# Nanobody design against a DUF1858 domain-containing protein

Target, a DUF1858 domain-containing protein from Bacillota: MSEKKGETITGSWPIFRVLQIYPEAREVFQNHGMPCSDCMASVNESIAQGARMHGLDLTKLLVDLNNLWEGE

Starting nanobody, numbered sequentially along its chain: QVQLQESGGGTVQPGGSLKLSCSAAPEIRSSIKFMGWFRQAPGQEREFVAGISWKRGNTYYADSVKGRFTISRDNAMNAVYLQMNSVKAEDTAVYYCAANTRLFSLLEAEGYNYWGQGTQVTVSS

Structure prediction before any mutation:
Amino acid sequence: MSEKKGETITGSWPIFRVLQIYPEAREVFQNHGMPCSDCMASVNESIAQGARMHGLDLTKLLVDLNNLWEGE
Amino acid sequence: QVQLQESGGGTVQPGGSLKLSCSAAPEIRSSIKFMGWFRQAPGQEREFVAGISWKRGNTYYADSVKGRFTISRDNAMNAVYLQMNSVKAEDTAVYYCAANTRLFSLLEAEGYNYWGQGTQVTVSS
């Protein structure tokens, strides 16, 4: 399944794919406590996996990610 | 000077309804990206209640209010509303309108740049 711009971002999305579609998502990840150097270490790491590894609140992270469009 | 102004607070019986309103001053309207309602009961931290994205109108609710509260906005007036239905004693709190201009920390008070003074909602029999 291909992740596309405009679709709802879920915890199953690969982090690299979110960053590819929405480069500004890097700041959202950093703000939540997921340093970008570590975000890029695994091509297939999902948002849910990254949040779990860093002890982040997935719901808060996904709400922020899904509202990046409001900045356009 | 006042940049967000709440109104509509008051006393309501359990199971009743109340509608809160919040208006944004003209000078901040163009910077608003997301609007939220927060509430604070005595001795507790301010908590997220409901939010709405400005351009797309996507809505978000705390689990404690889903199905009972509805957030909406008026594009022409740059105002937001909180319709409170089936209210419960635990809904008693000061309700704050807040505006987020950066699109970060949307479910947390720390992300919000502008705040109203608050309006009291009391649910009592």

All structures and binding outcomes here are computed predictions, not measurements.

## L103N

Against the target, the L103N variant is predicted to perform worse than the parent sequence, here the starting nanobody. The binder's L103, in CDR3, rests against target E70, whereas the asparagine variant has no reliable binding pose. A polar amide probably replaces leucine's nonpolar surface poorly, and the swap is dropped.

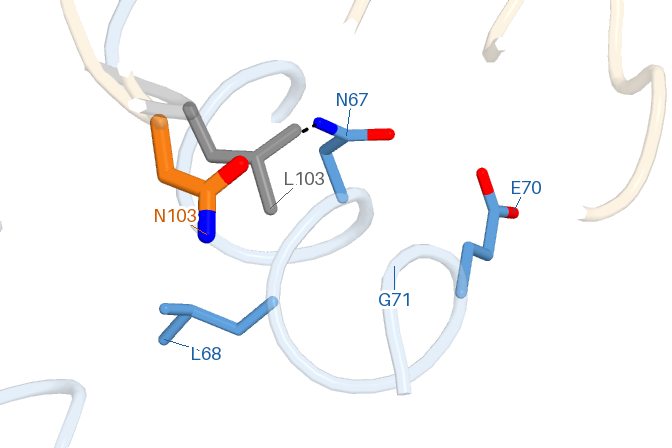
L103N with the old side chain in gray, the new one in orange, and target N67, L68, E70 and G71 in blue. Throughout, dashed lines are the polar contacts of just the one model drawn; some don't hold up in repeat predictions, and the text doesn't count them.

## S105R

The S105R variant's predicted affinity is higher than that of the parent sequence. Serine at this CDR3 position hydrogen-bonds to target D64 through its backbone. Arginine keeps that bond and adds one to the backbone of target N31, so its reach likely helps by tying the loop to another helical segment. S105R joins the parent sequence.

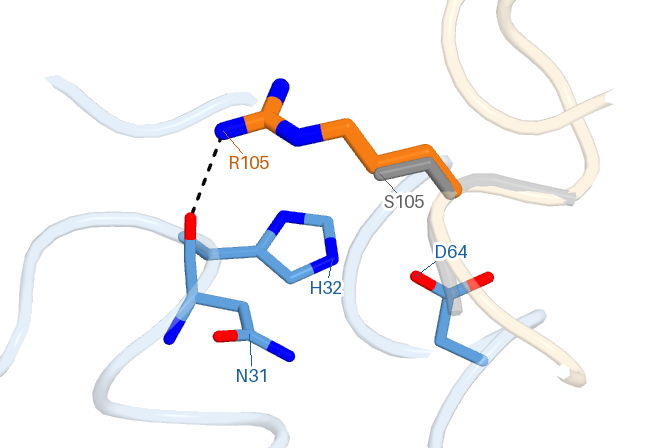
S105R beside target N31, H32 and D64.

## L103V

In the L103V variant, the binder's modelled hold on the target is weaker. Valine still meets target E70 and adds N67. Elsewhere, binder K33 gains contact with target G71, while binder L107 loses target T59. The shorter, beta-branched side chain may seat the loop less well despite the added contacts, so leucine stays.

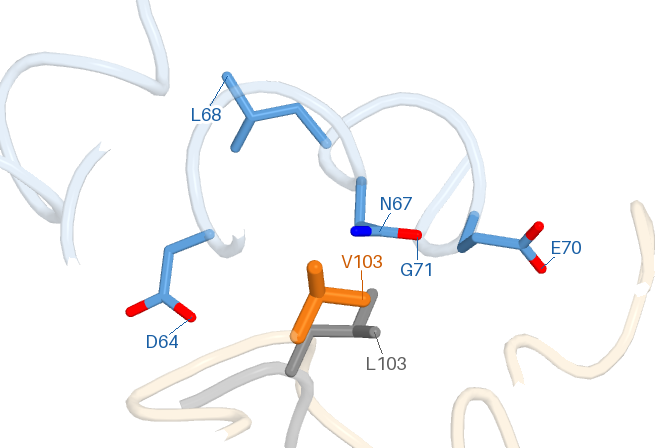
L103V among target D64, N67, L68, E70 and G71.

## R105T

The R105T variant is predicted to perform far worse than the parent sequence. The binder's R105 links target N31 and D64, but with threonine the complex cannot be placed with confidence. Threonine is probably too short to span that gap, and its branching may also strain the loop. Arginine is retained.

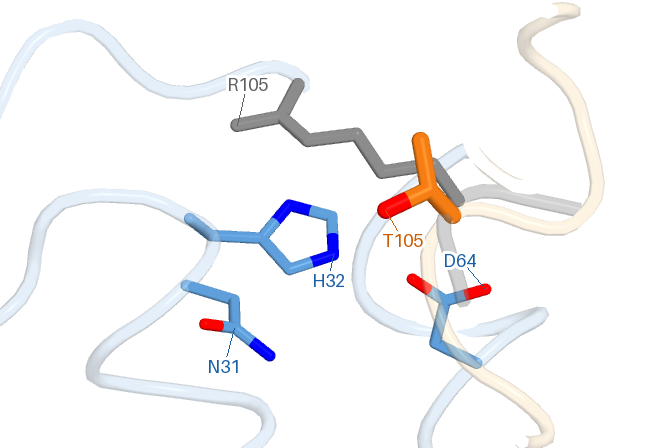
R105T with target N31, H32 and D64.

## Y60M

Computed affinity for the Y60M variant is far lower than for the parent sequence. In CDR2, Y60 lies against target V63 and N67 and hydrogen-bonds to N67. Methionine yields no dependable pose. It lacks both the rigid ring and the hydroxyl, and either loss could matter. Tyrosine stays.

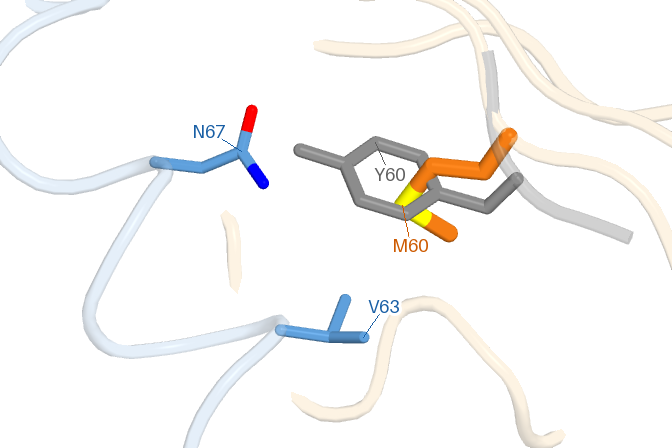
Y60M next to target V63 and N67.

## S53Y

With S53Y, the binder's predicted hold is much weaker. The small S53 of CDR2 sits against target E70 and hydrogen-bonds to it, while the tyrosine variant settles into no convincing arrangement. There is probably too little room for an aromatic ring, and the swap is discarded.

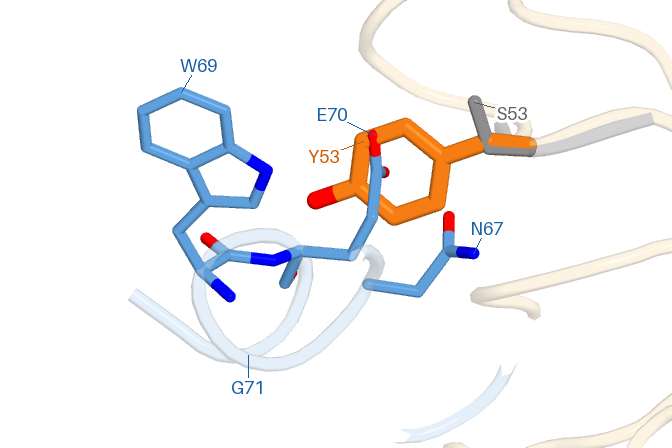
S53Y laid onto the parent's pose, with target N67, W69, E70 and G71.

## K55E

The K55E variant is expected to fare worse against the target than the parent sequence. This CDR2 position keeps its backbone hydrogen bond to target E70 but loses lysine's bond to the backbone of target E72. Glutamate cannot donate that bond and may also be repelled by this acidic end of the target. Lysine remains.

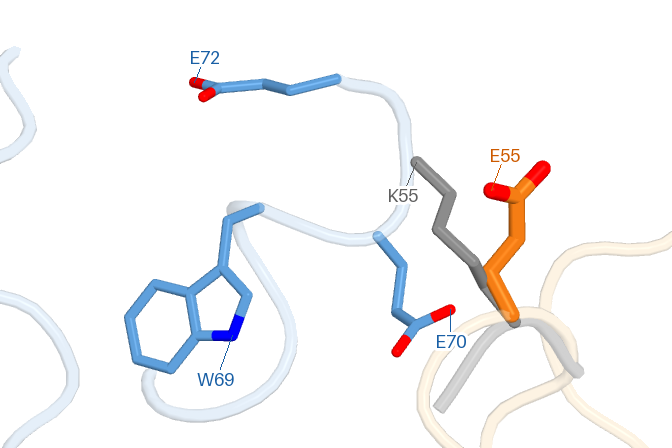
K55E near target W69, E70 and E72.

## K33T

Compared with the parent sequence, the K33T variant has lower predicted affinity. K33, in CDR1, only grazes target E70 and G71, and threonine just brushes E70. Such faint contacts do not explain the result, though losing a positive charge near acidic residues may contribute. The swap is not kept.

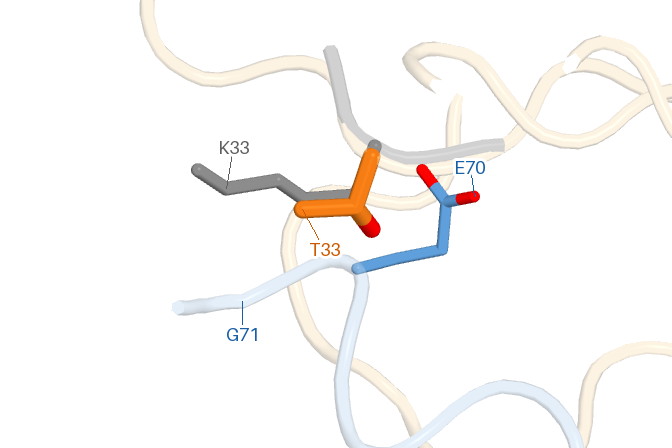
K33T alongside target E70 and G71.

## F104Y

In the F104Y variant, the computed hold on the target is about unchanged. Either ring at this CDR3 position leans on target N31, and the added hydroxyl appears to find no partner. The parent sequence keeps phenylalanine.

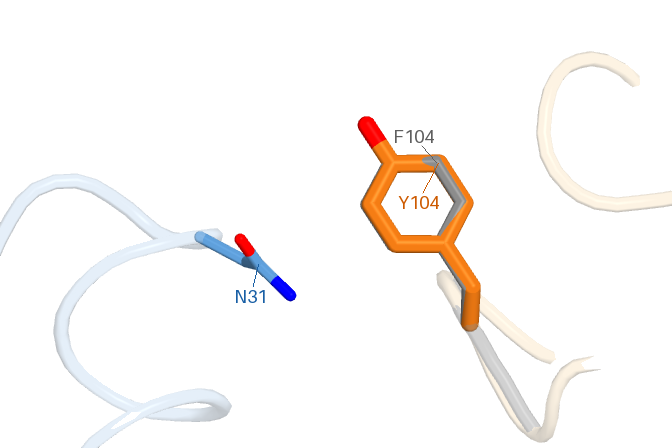
F104Y beside target N31.

## S53M

Against the target, the S53M variant is modelled as performing far worse than the parent sequence. Methionine lacks the hydroxyl that lets binder S53 bond to target E70, and no trustworthy pose emerges. Together with S53Y, this suggests that a large side chain fits badly here even when flexible. Serine stays.

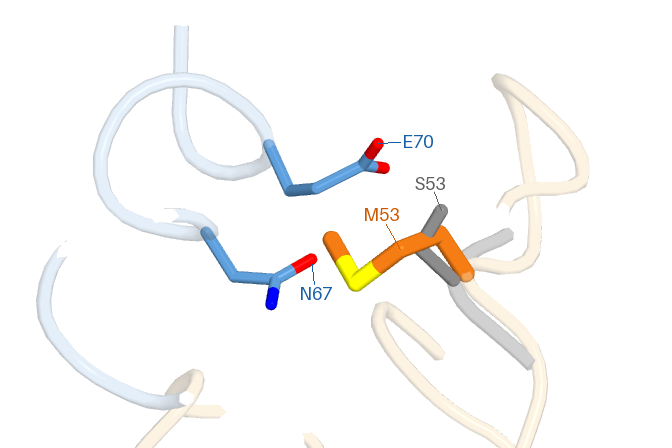
S53M overlaid on the parent's pose, with target N67 and E70.

## F104G

The F104G variant's expected affinity is lower than the parent sequence's. Removing the ring ends its contact with target N31 and leaves only a glancing touch on target D64. Binder K33 gains packing against target E70 and G71, and binder L103 against target L68, while binder L107 loses target T59. These gains apparently cannot offset the missing side chain or a more flexible loop, and the swap is dropped.

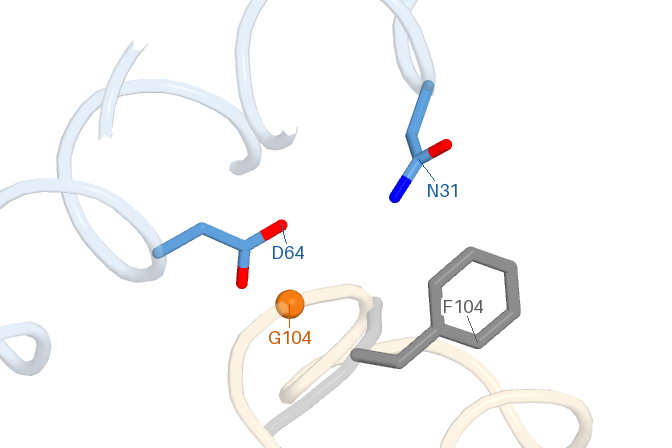
F104G with target N31 and D64.

## F104L

In the F104L variant, the binder's predicted hold is stronger. Where the parent's phenylalanine meets only target N31, leucine nestles against E27, V28 and N31. Its neighbors engage too: binder R102 forms a salt bridge with target E27, and binder R105 adds a hydrogen bond to target N31 and contact with H32. A compact hydrophobic side chain seems to fit this helix better than either ring, while supplying the surface glycine lacks. F104L joins S105R in the parent sequence.

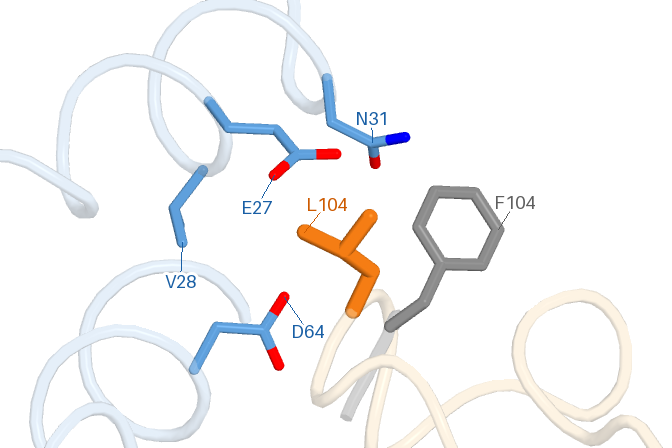
F104L among target E27, V28, N31 and D64.

## L106Y

The L106Y variant is predicted to do far worse than the parent sequence. L106, in CDR3, lies across target V63, D64 and N67, with its backbone hydrogen-bonded to D64. Tyrosine leaves the binding mode uncertain, plausibly because its longer ring crowds the target helix. Leucine is retained.

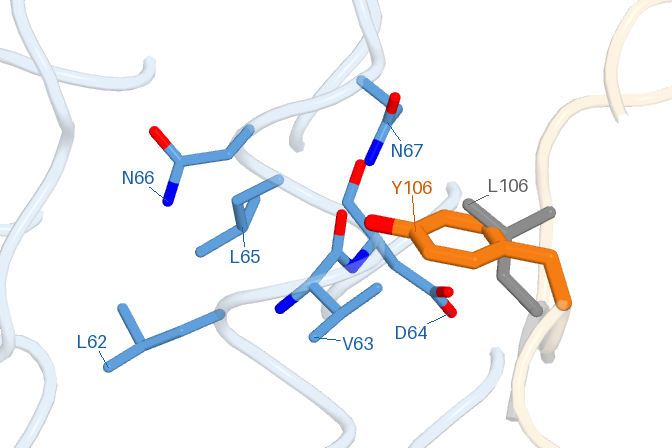
L106Y superimposed on the parent's pose, with target residues L62 through N67.

## R56N

Modelled affinity is lower for the R56N variant than for the parent sequence. In CDR2, R56 rests on target W69 and bonds through its backbone to target E70. Asparagine trades these for packing and a side-chain hydrogen bond with E70. Meanwhile, binder W54 and K55 lose their backbone bonds to that glutamate, and binder S53 loses its packing on it. The new bond seems a poor exchange for the loop's wider network, so arginine stays.

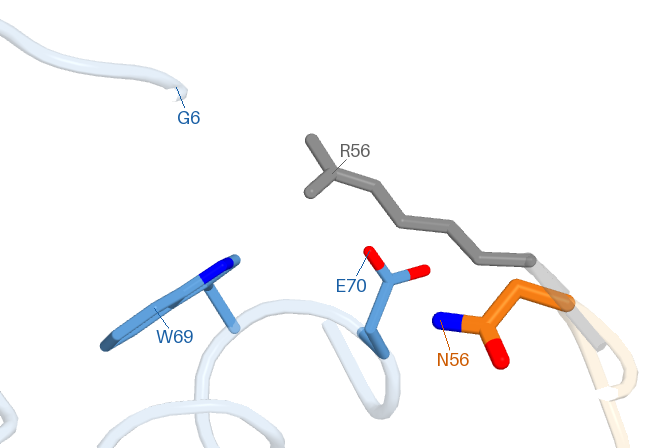
R56N near target G6, W69 and E70.

## L107V

The L107V swap weakens the binder's computed hold on the target. Both leucine and valine at this CDR3 position touch target K60 and V63, so the contacts do not account for the drop. Valine may simply fill the space less fully. The parent sequence is unchanged.

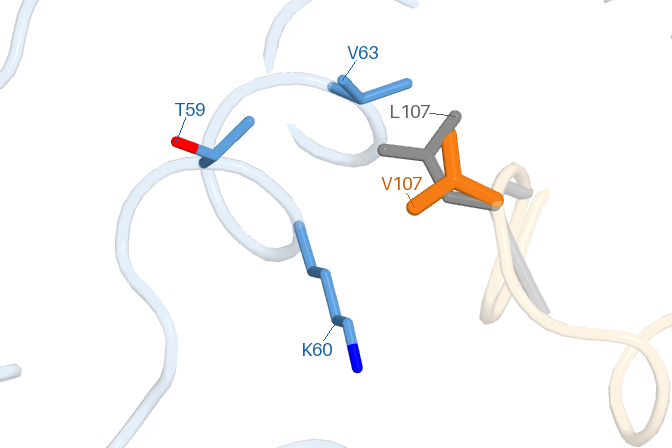
L107V beside target T59, K60 and V63.

## R102G

The R102G variant is predicted to perform on par with the parent sequence. Glycine gives up the salt bridge between this CDR3 position and target E27 and makes no lasting contact of its own. The bridge probably contributes little, as is common for charge pairs exposed to water. With no gain from the swap, arginine remains.

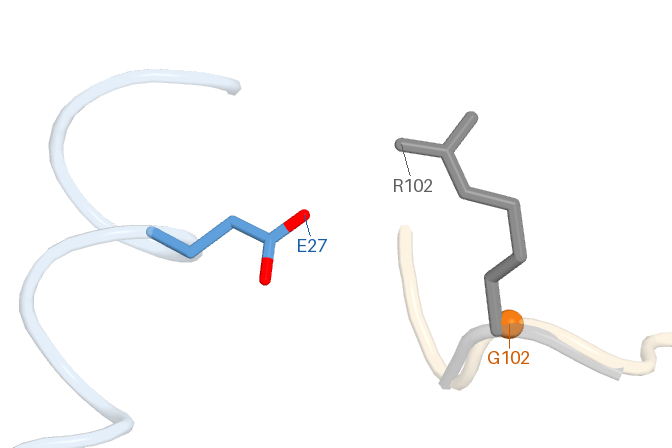
R102G with target E27.

## K55R

The K55R variant's predicted affinity is about the same as the parent sequence's. Arginine preserves lysine's contacts with target E70 and E72 and adds hydrogen bonds to the backbone of target W69 and E70, but binder W54 loses its backbone bond to E70. These changes may cancel. Set beside K55E, the result suggests that either positively charged donor suits the site. Lysine is kept.

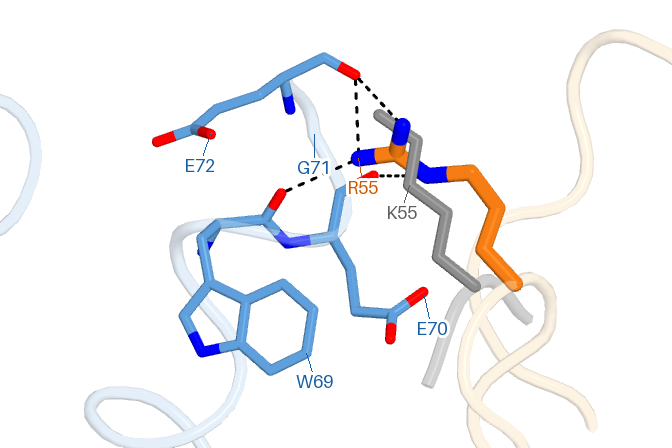
K55R alongside target W69, E70, G71 and E72.

## S105R+F104L

The best design overall is S105R+F104L, which is predicted to bind far better than the starting nanobody and has a confidently modelled interface.

Final sequence: QVQLQESGGGTVQPGGSLKLSCSAAPEIRSSIKFMGWFRQAPGQEREFVAGISWKRGNTYYADSVKGRFTISRDNAMNAVYLQMNSVKAEDTAVYYCAANTRLLRLLEAEGYNYWGQGTQVTVSS

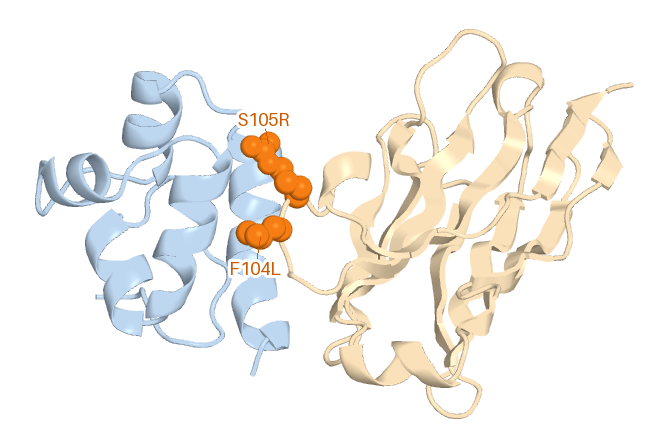
The whole final complex, with the target in pale blue, the binder in pale orange, and the changed side chains L104 and R105 as orange spheres.

## What the target wants from a binder

In CDR3, the predictions favor a medium-sized aliphatic side chain at 104, against target E27, V28 and N31, and a long hydrogen-bond donor at 105, reaching target N31 while its backbone bonds to D64. Leucine and arginine fill these roles. Leucine is also preferred at binder 103, against target E70, and at binder 106 and 107, along the target helix from K60 to N67. The salt bridge from binder R102 appears dispensable.

In CDR2, the predictions favor an intact hydrogen-bond network around target E70. That means a small serine at binder 53, lysine or arginine at 55, and arginine at 56 resting on target W69. Tyrosine at binder 60 adds both packing and a hydrogen bond at target N67. In CDR1, F34 also meets target N67 but is untested, and lysine is preferred to threonine at 33.

The largest predicted losses come from bulky side chains at binder 53 and 106, methionine at 60 and threonine at 105. The predictions also argue against shortening the leucines at 103 and 107, glycine at 104, asparagine at 56 and a negative charge at 55.